The starting design is a 90-residue minibinder set against a bacterial lipocalin-like domain-containing protein.

Target sequence: MKKKKVLFIGLFSLLVFTSCSINDSPNPDPRIRVPHWHLIKTTGGIAGVDHEFPLETVIWTFDDANSKLMVVNKNTDDTKQDAFDAGTYPFSIKKVDDKTFLIINEDEFGEFEIDDKKRLIINQNNLSEGTGADGFVYTFHRTIEIITP

Starting design: SEEENIEIVKEYFRKLKEKGVKNKEEVMKKVREKIKNMSELRREYAEDIFEVLLYLAEKGVSEEELVKRLERVIKLAAKLIIEFIKFGIV

The predicted pose of the binder on its target:
């Protein structure tokens, strides 16, 4: 009893002082994380394709302030379904119920989601007005650009 | 216009320096509540913008230096910032 009470009081006082001392720990400077979406797979269509792409071949970046999708496209295999040529396209997001739809170049492109692996999945068979039959499913891998203040 | 947007962002940044820094946890709480209904394509990026603005405001960066350092971000964020001003977030 005596040893436990003395040790407990001493330990409590030490913890309080230790907590006050830690307030000056350095914090990392905040950064802006800009996602870039690399097309890695296109599946579906009438032919039931399964096309794969290396990273840094087809890259999408969403510029929300200007409502523009910026596309880098270095793919040279014209047999692969790579969606859009390099360029800048107007885009918007349409919400219907709990689903979100990507509109590119004034046309509804498809329903999109980000999966458990942080990939962007766009399914052209899911449109806000009904199900398509011959659309593609595009799968994108995310990379992050860091902008420092 | 782009020039009008830049001036709106500068004015918001002045308010952050004057009172937002003193209440930065409350500012970020309001920011997070406002962006929670945004799509996953944008949500983290929007939060990052306001964390950086508060960080620079806390350091006392001038409005002119803000524009110089973050010109790209200001162009990307102007509509978002204008919307937040409308809802009284700082």

The binder's Leu41, in the loop before helix 2, nestles among the target's Trp37, Phe62, Phe112 and Leu120. Helix 2 pairs charges with the target and runs along its Asp29 to Arg33 stretch, while helix 3 reaches the target's Ile32, Ala65 and Ile147. All structures and binding outcomes here are computed, not measured. Each trial modifies the reference, meaning the best design so far.

Q: Does L41Y/Y55L bind better or worse than the reference?

A: Far worse, by prediction, with no reliable placement on the target. The binder loses both Leu41's fit in a greasy pocket and Tyr55's hydrogen bond to the target's Asp29. Either loss could be responsible.

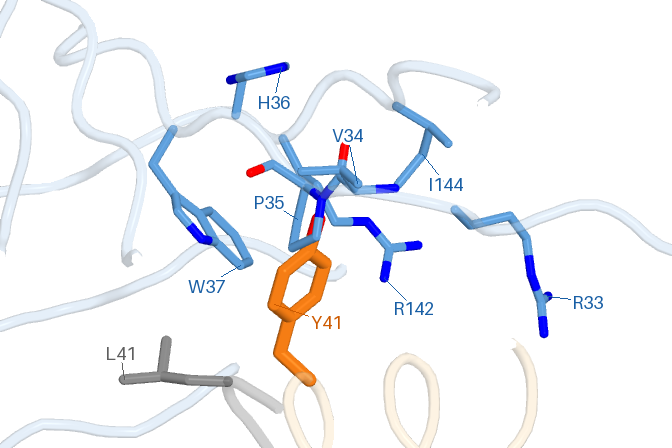
L41Y overlaid on the reference pose near the target's Pro35, Trp37 and Arg142, with the old side chain gray, the new orange and target residues blue. Each close-up shows one of several predicted models, with close polar atoms joined by dashes; the text follows the consensus of the predictions, so the two can differ.

Q: How would binding shift with F50M?

A: It would likely weaken. Neither side chain at this helix 2 position keeps contact with the target, yet the binder's Leu41 loses touch with the target's Leu120. Phe50 may support the binder's own fold.

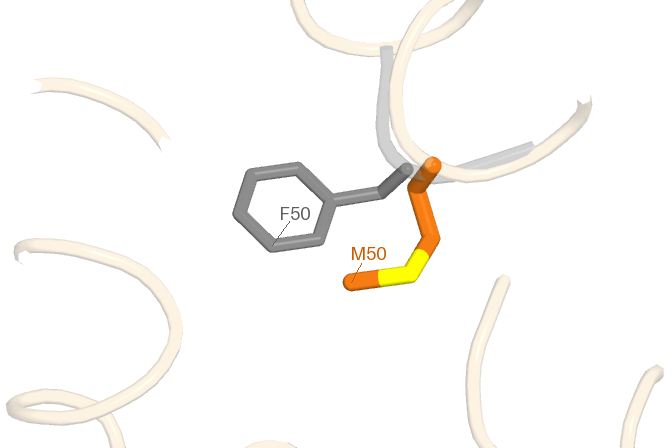
F50M, with no target residue close enough to draw.

Q: Can I order D48E without losing binding?

A: No, predicted binding drops sharply, and the placement becomes uncertain. The binder's Asp48 lies against the target's Arg31 and Ile32, and holds Arg33 by a salt bridge and a backbone hydrogen bond. Glutamate keeps the charge, so its extra carbon probably spoils the geometry.

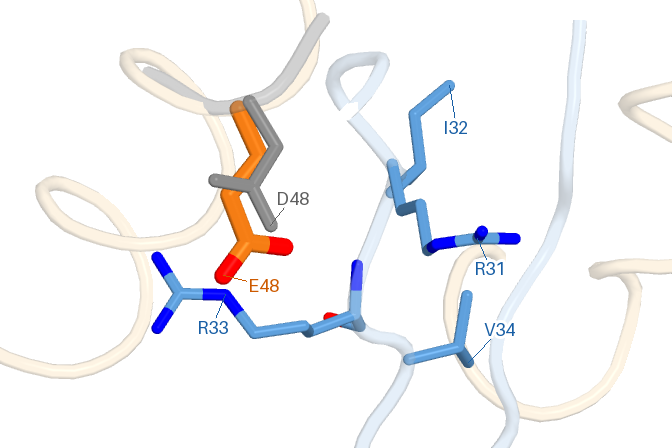
D48E overlaid on the reference pose beside the target's Arg31, Ile32 and Arg33.

Q: With L76V, is binding tightened or loosened?

A: Seemingly neither, so the reference stays. The smaller side chain on helix 3 meets the target's Ala65 instead of Asp63. As the binder resettles, its Tyr55 and Leu56 leave the target's Pro149 and its Arg69 arrives there, so gains and losses may cancel.

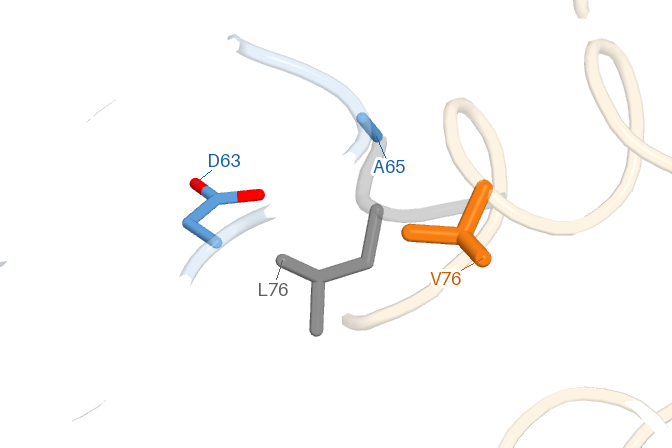
L76V with the target's Asp63 and Ala65.

Q: Is L41M/L76F a better or worse binder?

A: Far worse in the model, which finds no dependable arrangement. Flexible methionine may fill the target's pocket less snugly than leucine, or phenylalanine may crowd the target's Asp63. The pair cannot separate these explanations.

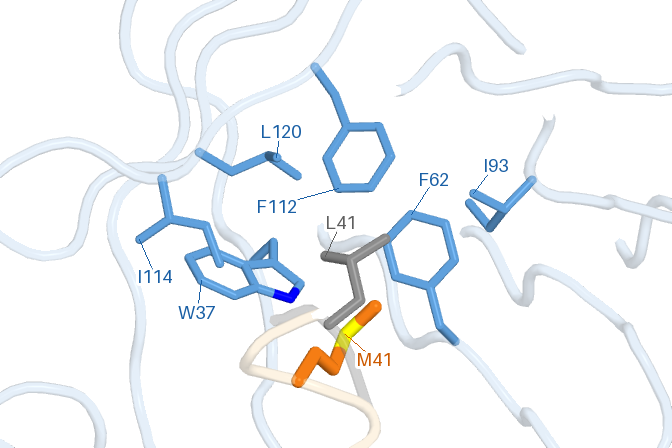
L41M among the target's Trp37, Phe62, Phe112 and Leu120.

Q: What would L41I/V52A do to binding?

A: It would likely weaken it. The binder's Ile41 keeps the target's Phe62 and Phe112 but misses Trp37 and Leu120. On helix 2, Ala52 no longer reaches the target's Pro30 and Arg31. Both mutations thin the packing, a plausible cause.

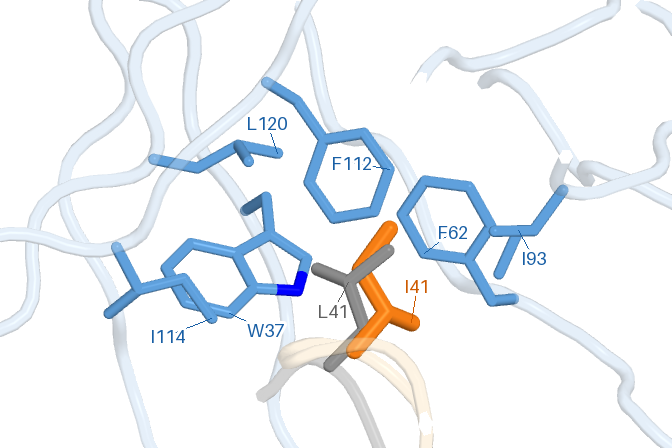
L41I among the target's Trp37, Phe62, Phe112 and Leu120.

Q: Can I order E51K/L56T and keep binding?

A: No, predicted binding drops. The binder's Lys51 leans on the target's Pro30, which glutamate only grazed, but Thr56 and Tyr55 lose the target's Pro149. Uncovering that proline may cost something, although L76V tolerated a similar loss.

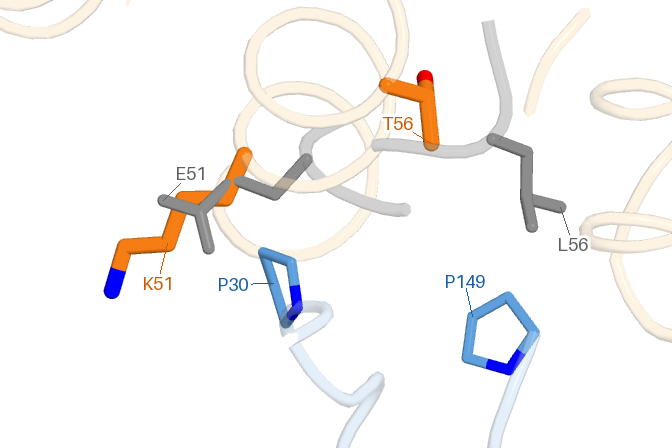
E51K/L56T with the target's Pro30 and Pro149.

Q: Does F13Y/V73F tighten or loosen binding?

A: It tightens it, by the look of the model, and becomes the reference. On helix 3, Phe73 keeps the target's Ile32 and Ile147 and adds Val34, suggesting that a larger ring suits this hydrophobic patch. The binder adjusts, its Glu44 gaining a salt bridge to the target's Arg33. Position 13 in helix 1 makes no lasting target contact, but an indirect contribution remains possible.

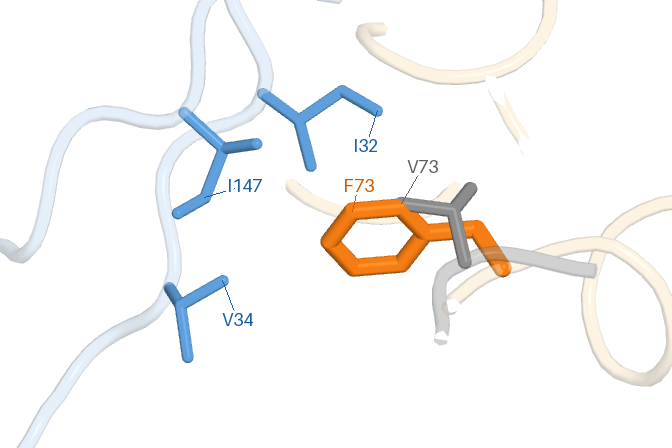
V73F with the target's Ile32, Val34 and Ile147.

Q: Does R42E/Y55L bind better or worse?

A: Far worse, by prediction, with no trustworthy docking. The binder's Arg42 forms a salt bridge with the target's Asp64, which glutamate would probably repel. Leu55 also lacks the hydroxyl that bonds to the target's Asp29.

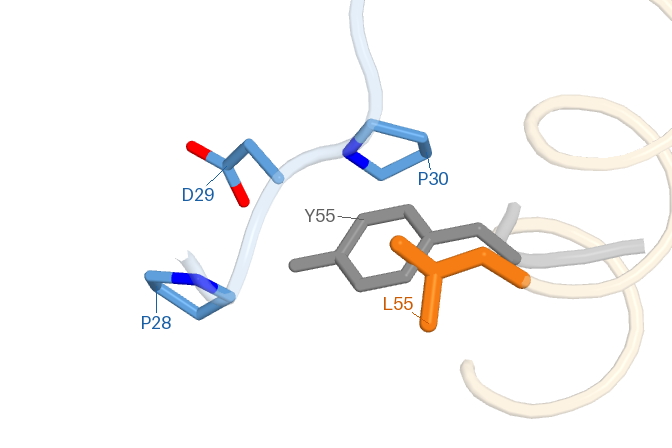
Y55L overlaid on the reference pose near the target's Asp29 and Pro30.

Q: How would binding respond to E51I?

A: It would likely weaken greatly. The binder's Glu51 only brushes the target's Pro30, so its own contacts explain little. With isoleucine, the binder moves, and its Ser39, Glu40 and Tyr45 lose interactions with the target's Ile93, Ile114 and Val34, respectively.

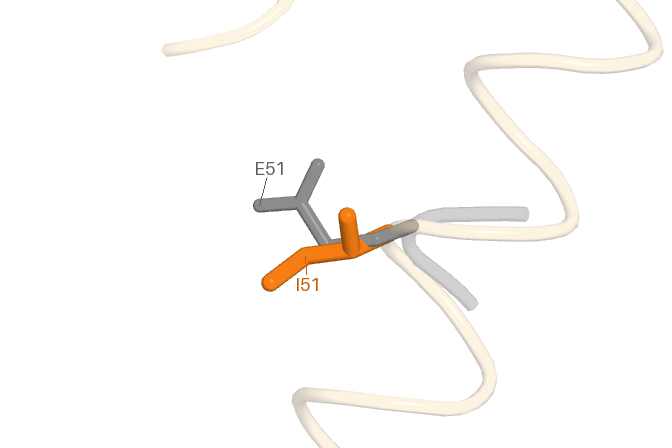
E51I, with the old binder overlaid on the new pose and no target residue close enough to draw.

Q: Can I order L41F/R69W without losing binding?

A: No, expect a steep drop, with no convincing model of the complex. Phenylalanine may overfill Leu41's pocket, while tryptophan may be too bulky where the binder's Arg69, on helix 3, meets the target's Pro149.

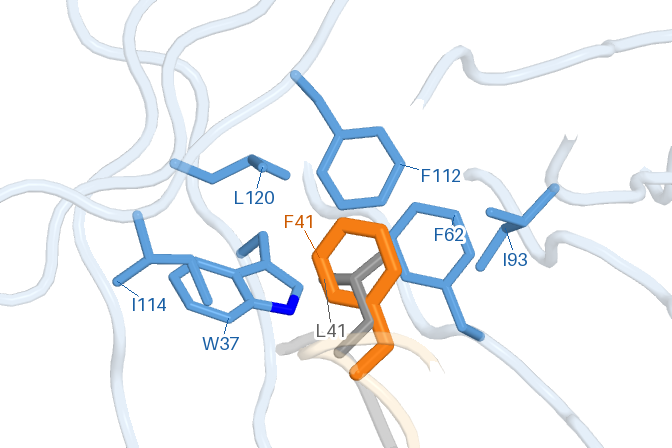
L41F overlaid on the reference pose among the target's Trp37, Phe62 and Phe112.

Q: With E40D/L41R, is binding tightened or loosened?

A: Greatly loosened, by prediction, and the binder finds no clear seat. Arginine brings a charge to a hydrophobic site, which is usually costly. Shortening the binder's Glu40 may also disturb its contact and backbone hydrogen bond with the target's Ile114.

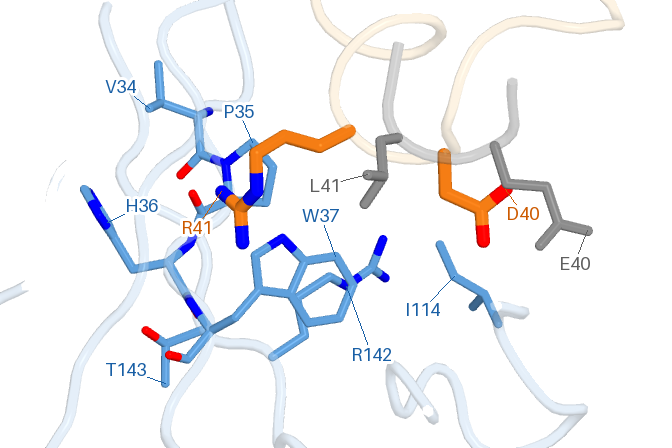
E40D/L41R overlaid on the reference pose near the target's Trp37, Ile114 and Arg142.

Q: Is L41S/L70F better or worse at binding?

A: Far worse in the model, again without a reliable placement. Small, polar serine would leave the target's pocket mostly empty. The binder's Leu70, on helix 3, only skims the target's Ile32, and the effect of enlarging it is unresolved.

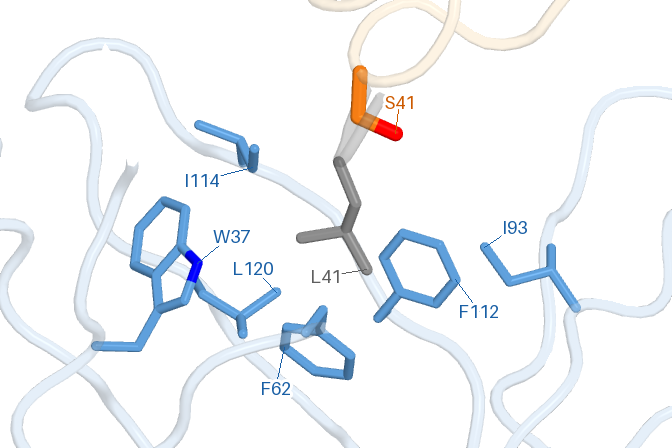
L41S overlaid on the reference pose among the target's Trp37, Phe62 and Phe112.

Q: How would binding shift with L41V/R69E?

A: It would likely weaken sharply, and the docking is uncertain. Valine is greasy but may be too short to span the pocket. Glu69 also reverses the binder's charge beside the target's Pro149, so either mutation could contribute.

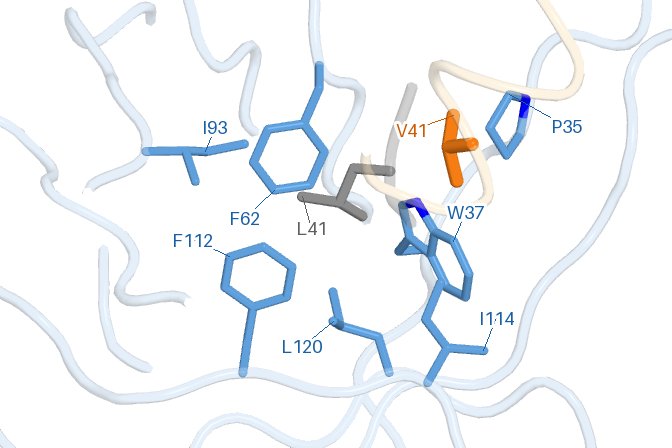
L41V overlaid on the reference pose among the target's Trp37, Phe62 and Leu120.

Q: Can I order R42M/E44R and keep binding?

A: No, predicted binding drops. The binder's Met42 still touches the target's Asp64 but cannot form a salt bridge. Arg44 puts a positive charge near the target's Arg33 and Arg142, both formerly paired with glutamate. The binder shifts, plausibly because these charges no longer match.

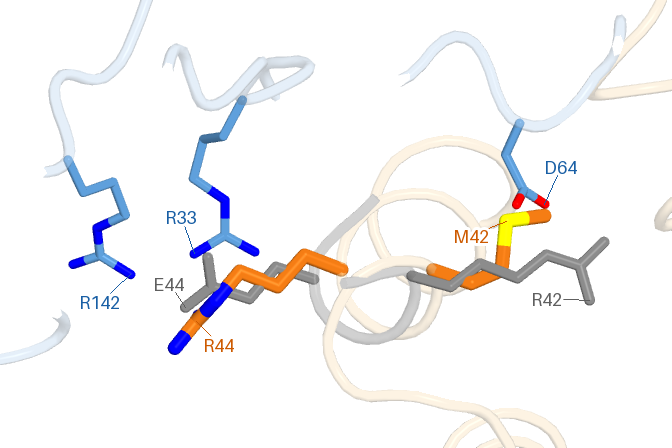
R42M/E44R with the target's Arg33, Asp64 and Arg142.

Q: Does Y45R tighten or loosen binding?

A: Tightened is the prediction, and this becomes the reference. On helix 2, Tyr45 rested against the target's Val34. With the binder repositioned, Arg45 instead forms a hydrogen bond to the backbone of the target's Phe62. Its long reach and polar tip probably help.

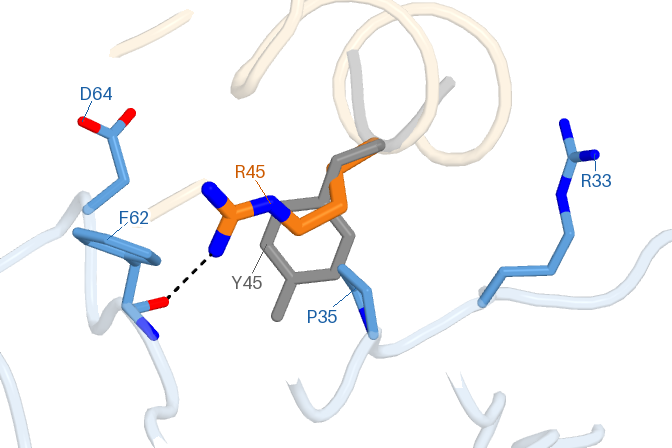
Y45R, with the old binder overlaid on the new pose, near the target's Arg33, Phe62 and Asp64.

Q: Does A77I/K79L bind better or worse?

A: Better, by prediction, and both helix 3 mutations join the reference. The binder's Lys79 had a salt bridge and backbone hydrogen bond with the target's Asp64, whereas Leu79 rests on the target's Ala65. The binder resettles, and its Val52 regains the target's Arg31. Position 77 has no persistent target contact, though isoleucine could help internally, so neither mutation earns sole credit.

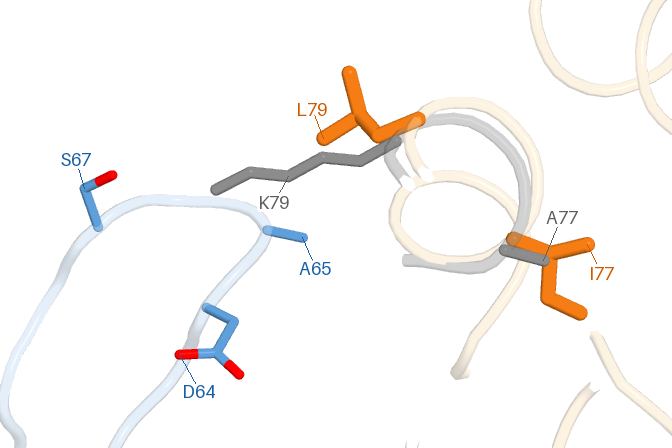
A77I/K79L near the target's Asp64, Ala65 and Ser67.

Q: What would V52Y do to binding?

A: It would likely weaken it greatly. The binder's Tyr52 keeps the target's Pro30 and Pro149 and adds a hydrogen bond to the Pro149 backbone, but loses the target's Arg31. The contacts hardly explain so large a drop; the ring may simply be too bulky.

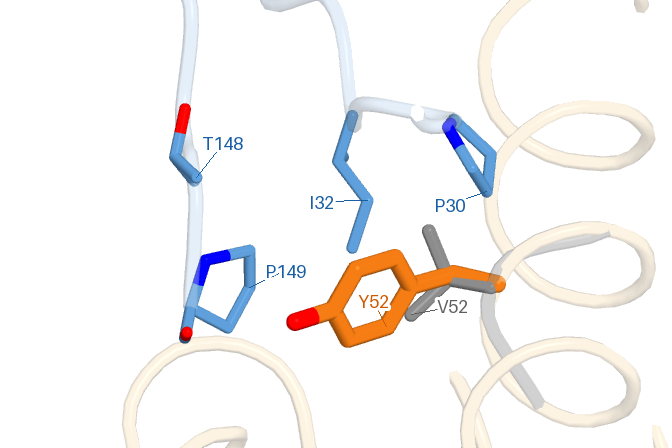
V52Y, with the old binder overlaid on the new pose, near the target's Pro30, Ile32 and Pro149.

Q: Can I order E51A/Y55P without losing binding?

A: No, predicted binding drops. The binder's Ala51 only grazes the target's Pro30, as glutamate did. Pro55 gives up the hydrogen bond to the target's Asp29 and may distort helix 2. Farther off, the binder's Leu41 loses the target's Trp37.

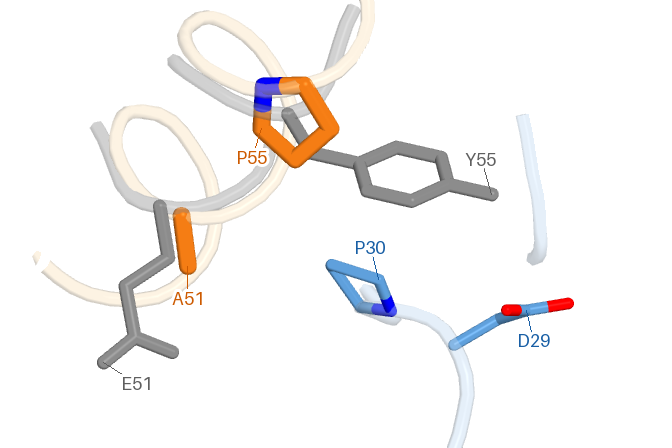
E51A/Y55P with the target's Asp29 and Pro30.

The best design overall carries F13Y/Y45R/V73F/A77I/K79L and is predicted to bind far better than the start, with a confidently modelled interface.

Final design: SEEENIEIVKEYYRKLKEKGVKNKEEVMKKVREKIKNMSELRRERAEDIFEVLLYLAEKGVSEEELVKRLERFIKLIALLIIEFIKFGIV

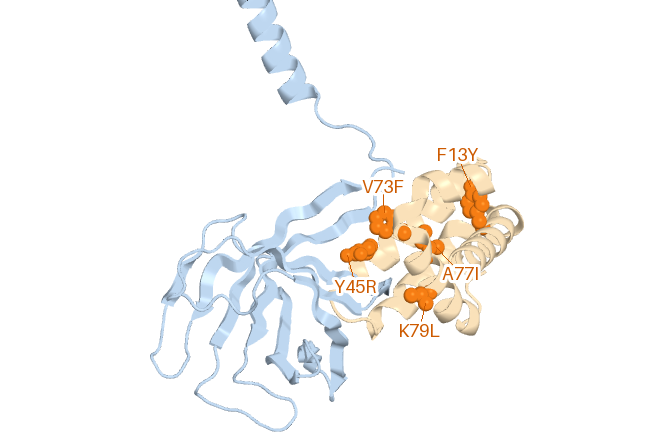
The final complex, with the target pale blue, the binder pale orange and side chains changed from the start as orange spheres.

For this target, the predictions favor leucine at binder position 41, in the pocket formed by the target's Trp37, Phe62, Phe112 and Leu120. Every variant replacing it fared worse, although each carried a second mutation. They also favor matched charges on helix 2: Arg42 for the target's Asp64, Glu44 for its Arg33 and Arg142, and the short Asp48 for its Arg33. Arginine is preferred to tyrosine at binder position 45, though in the final model it lies against the target's Ile32 rather than bonding to Phe62.

Farther along, the models favor a compact Val52 beside the target's Pro30 and Pro149, and Tyr55 bonding to its Asp29. On helix 3, the favored combinations put Phe73 over the target's Ile32, Val34 and Ile147, and Leu79 against its Ala65. The predictions argue against reversing the helix 2 charge pairs, lengthening the binder's Asp48, putting a bulky ring at 52, or assuming that its Phe50 and Glu51 are free to change because they make so little contact.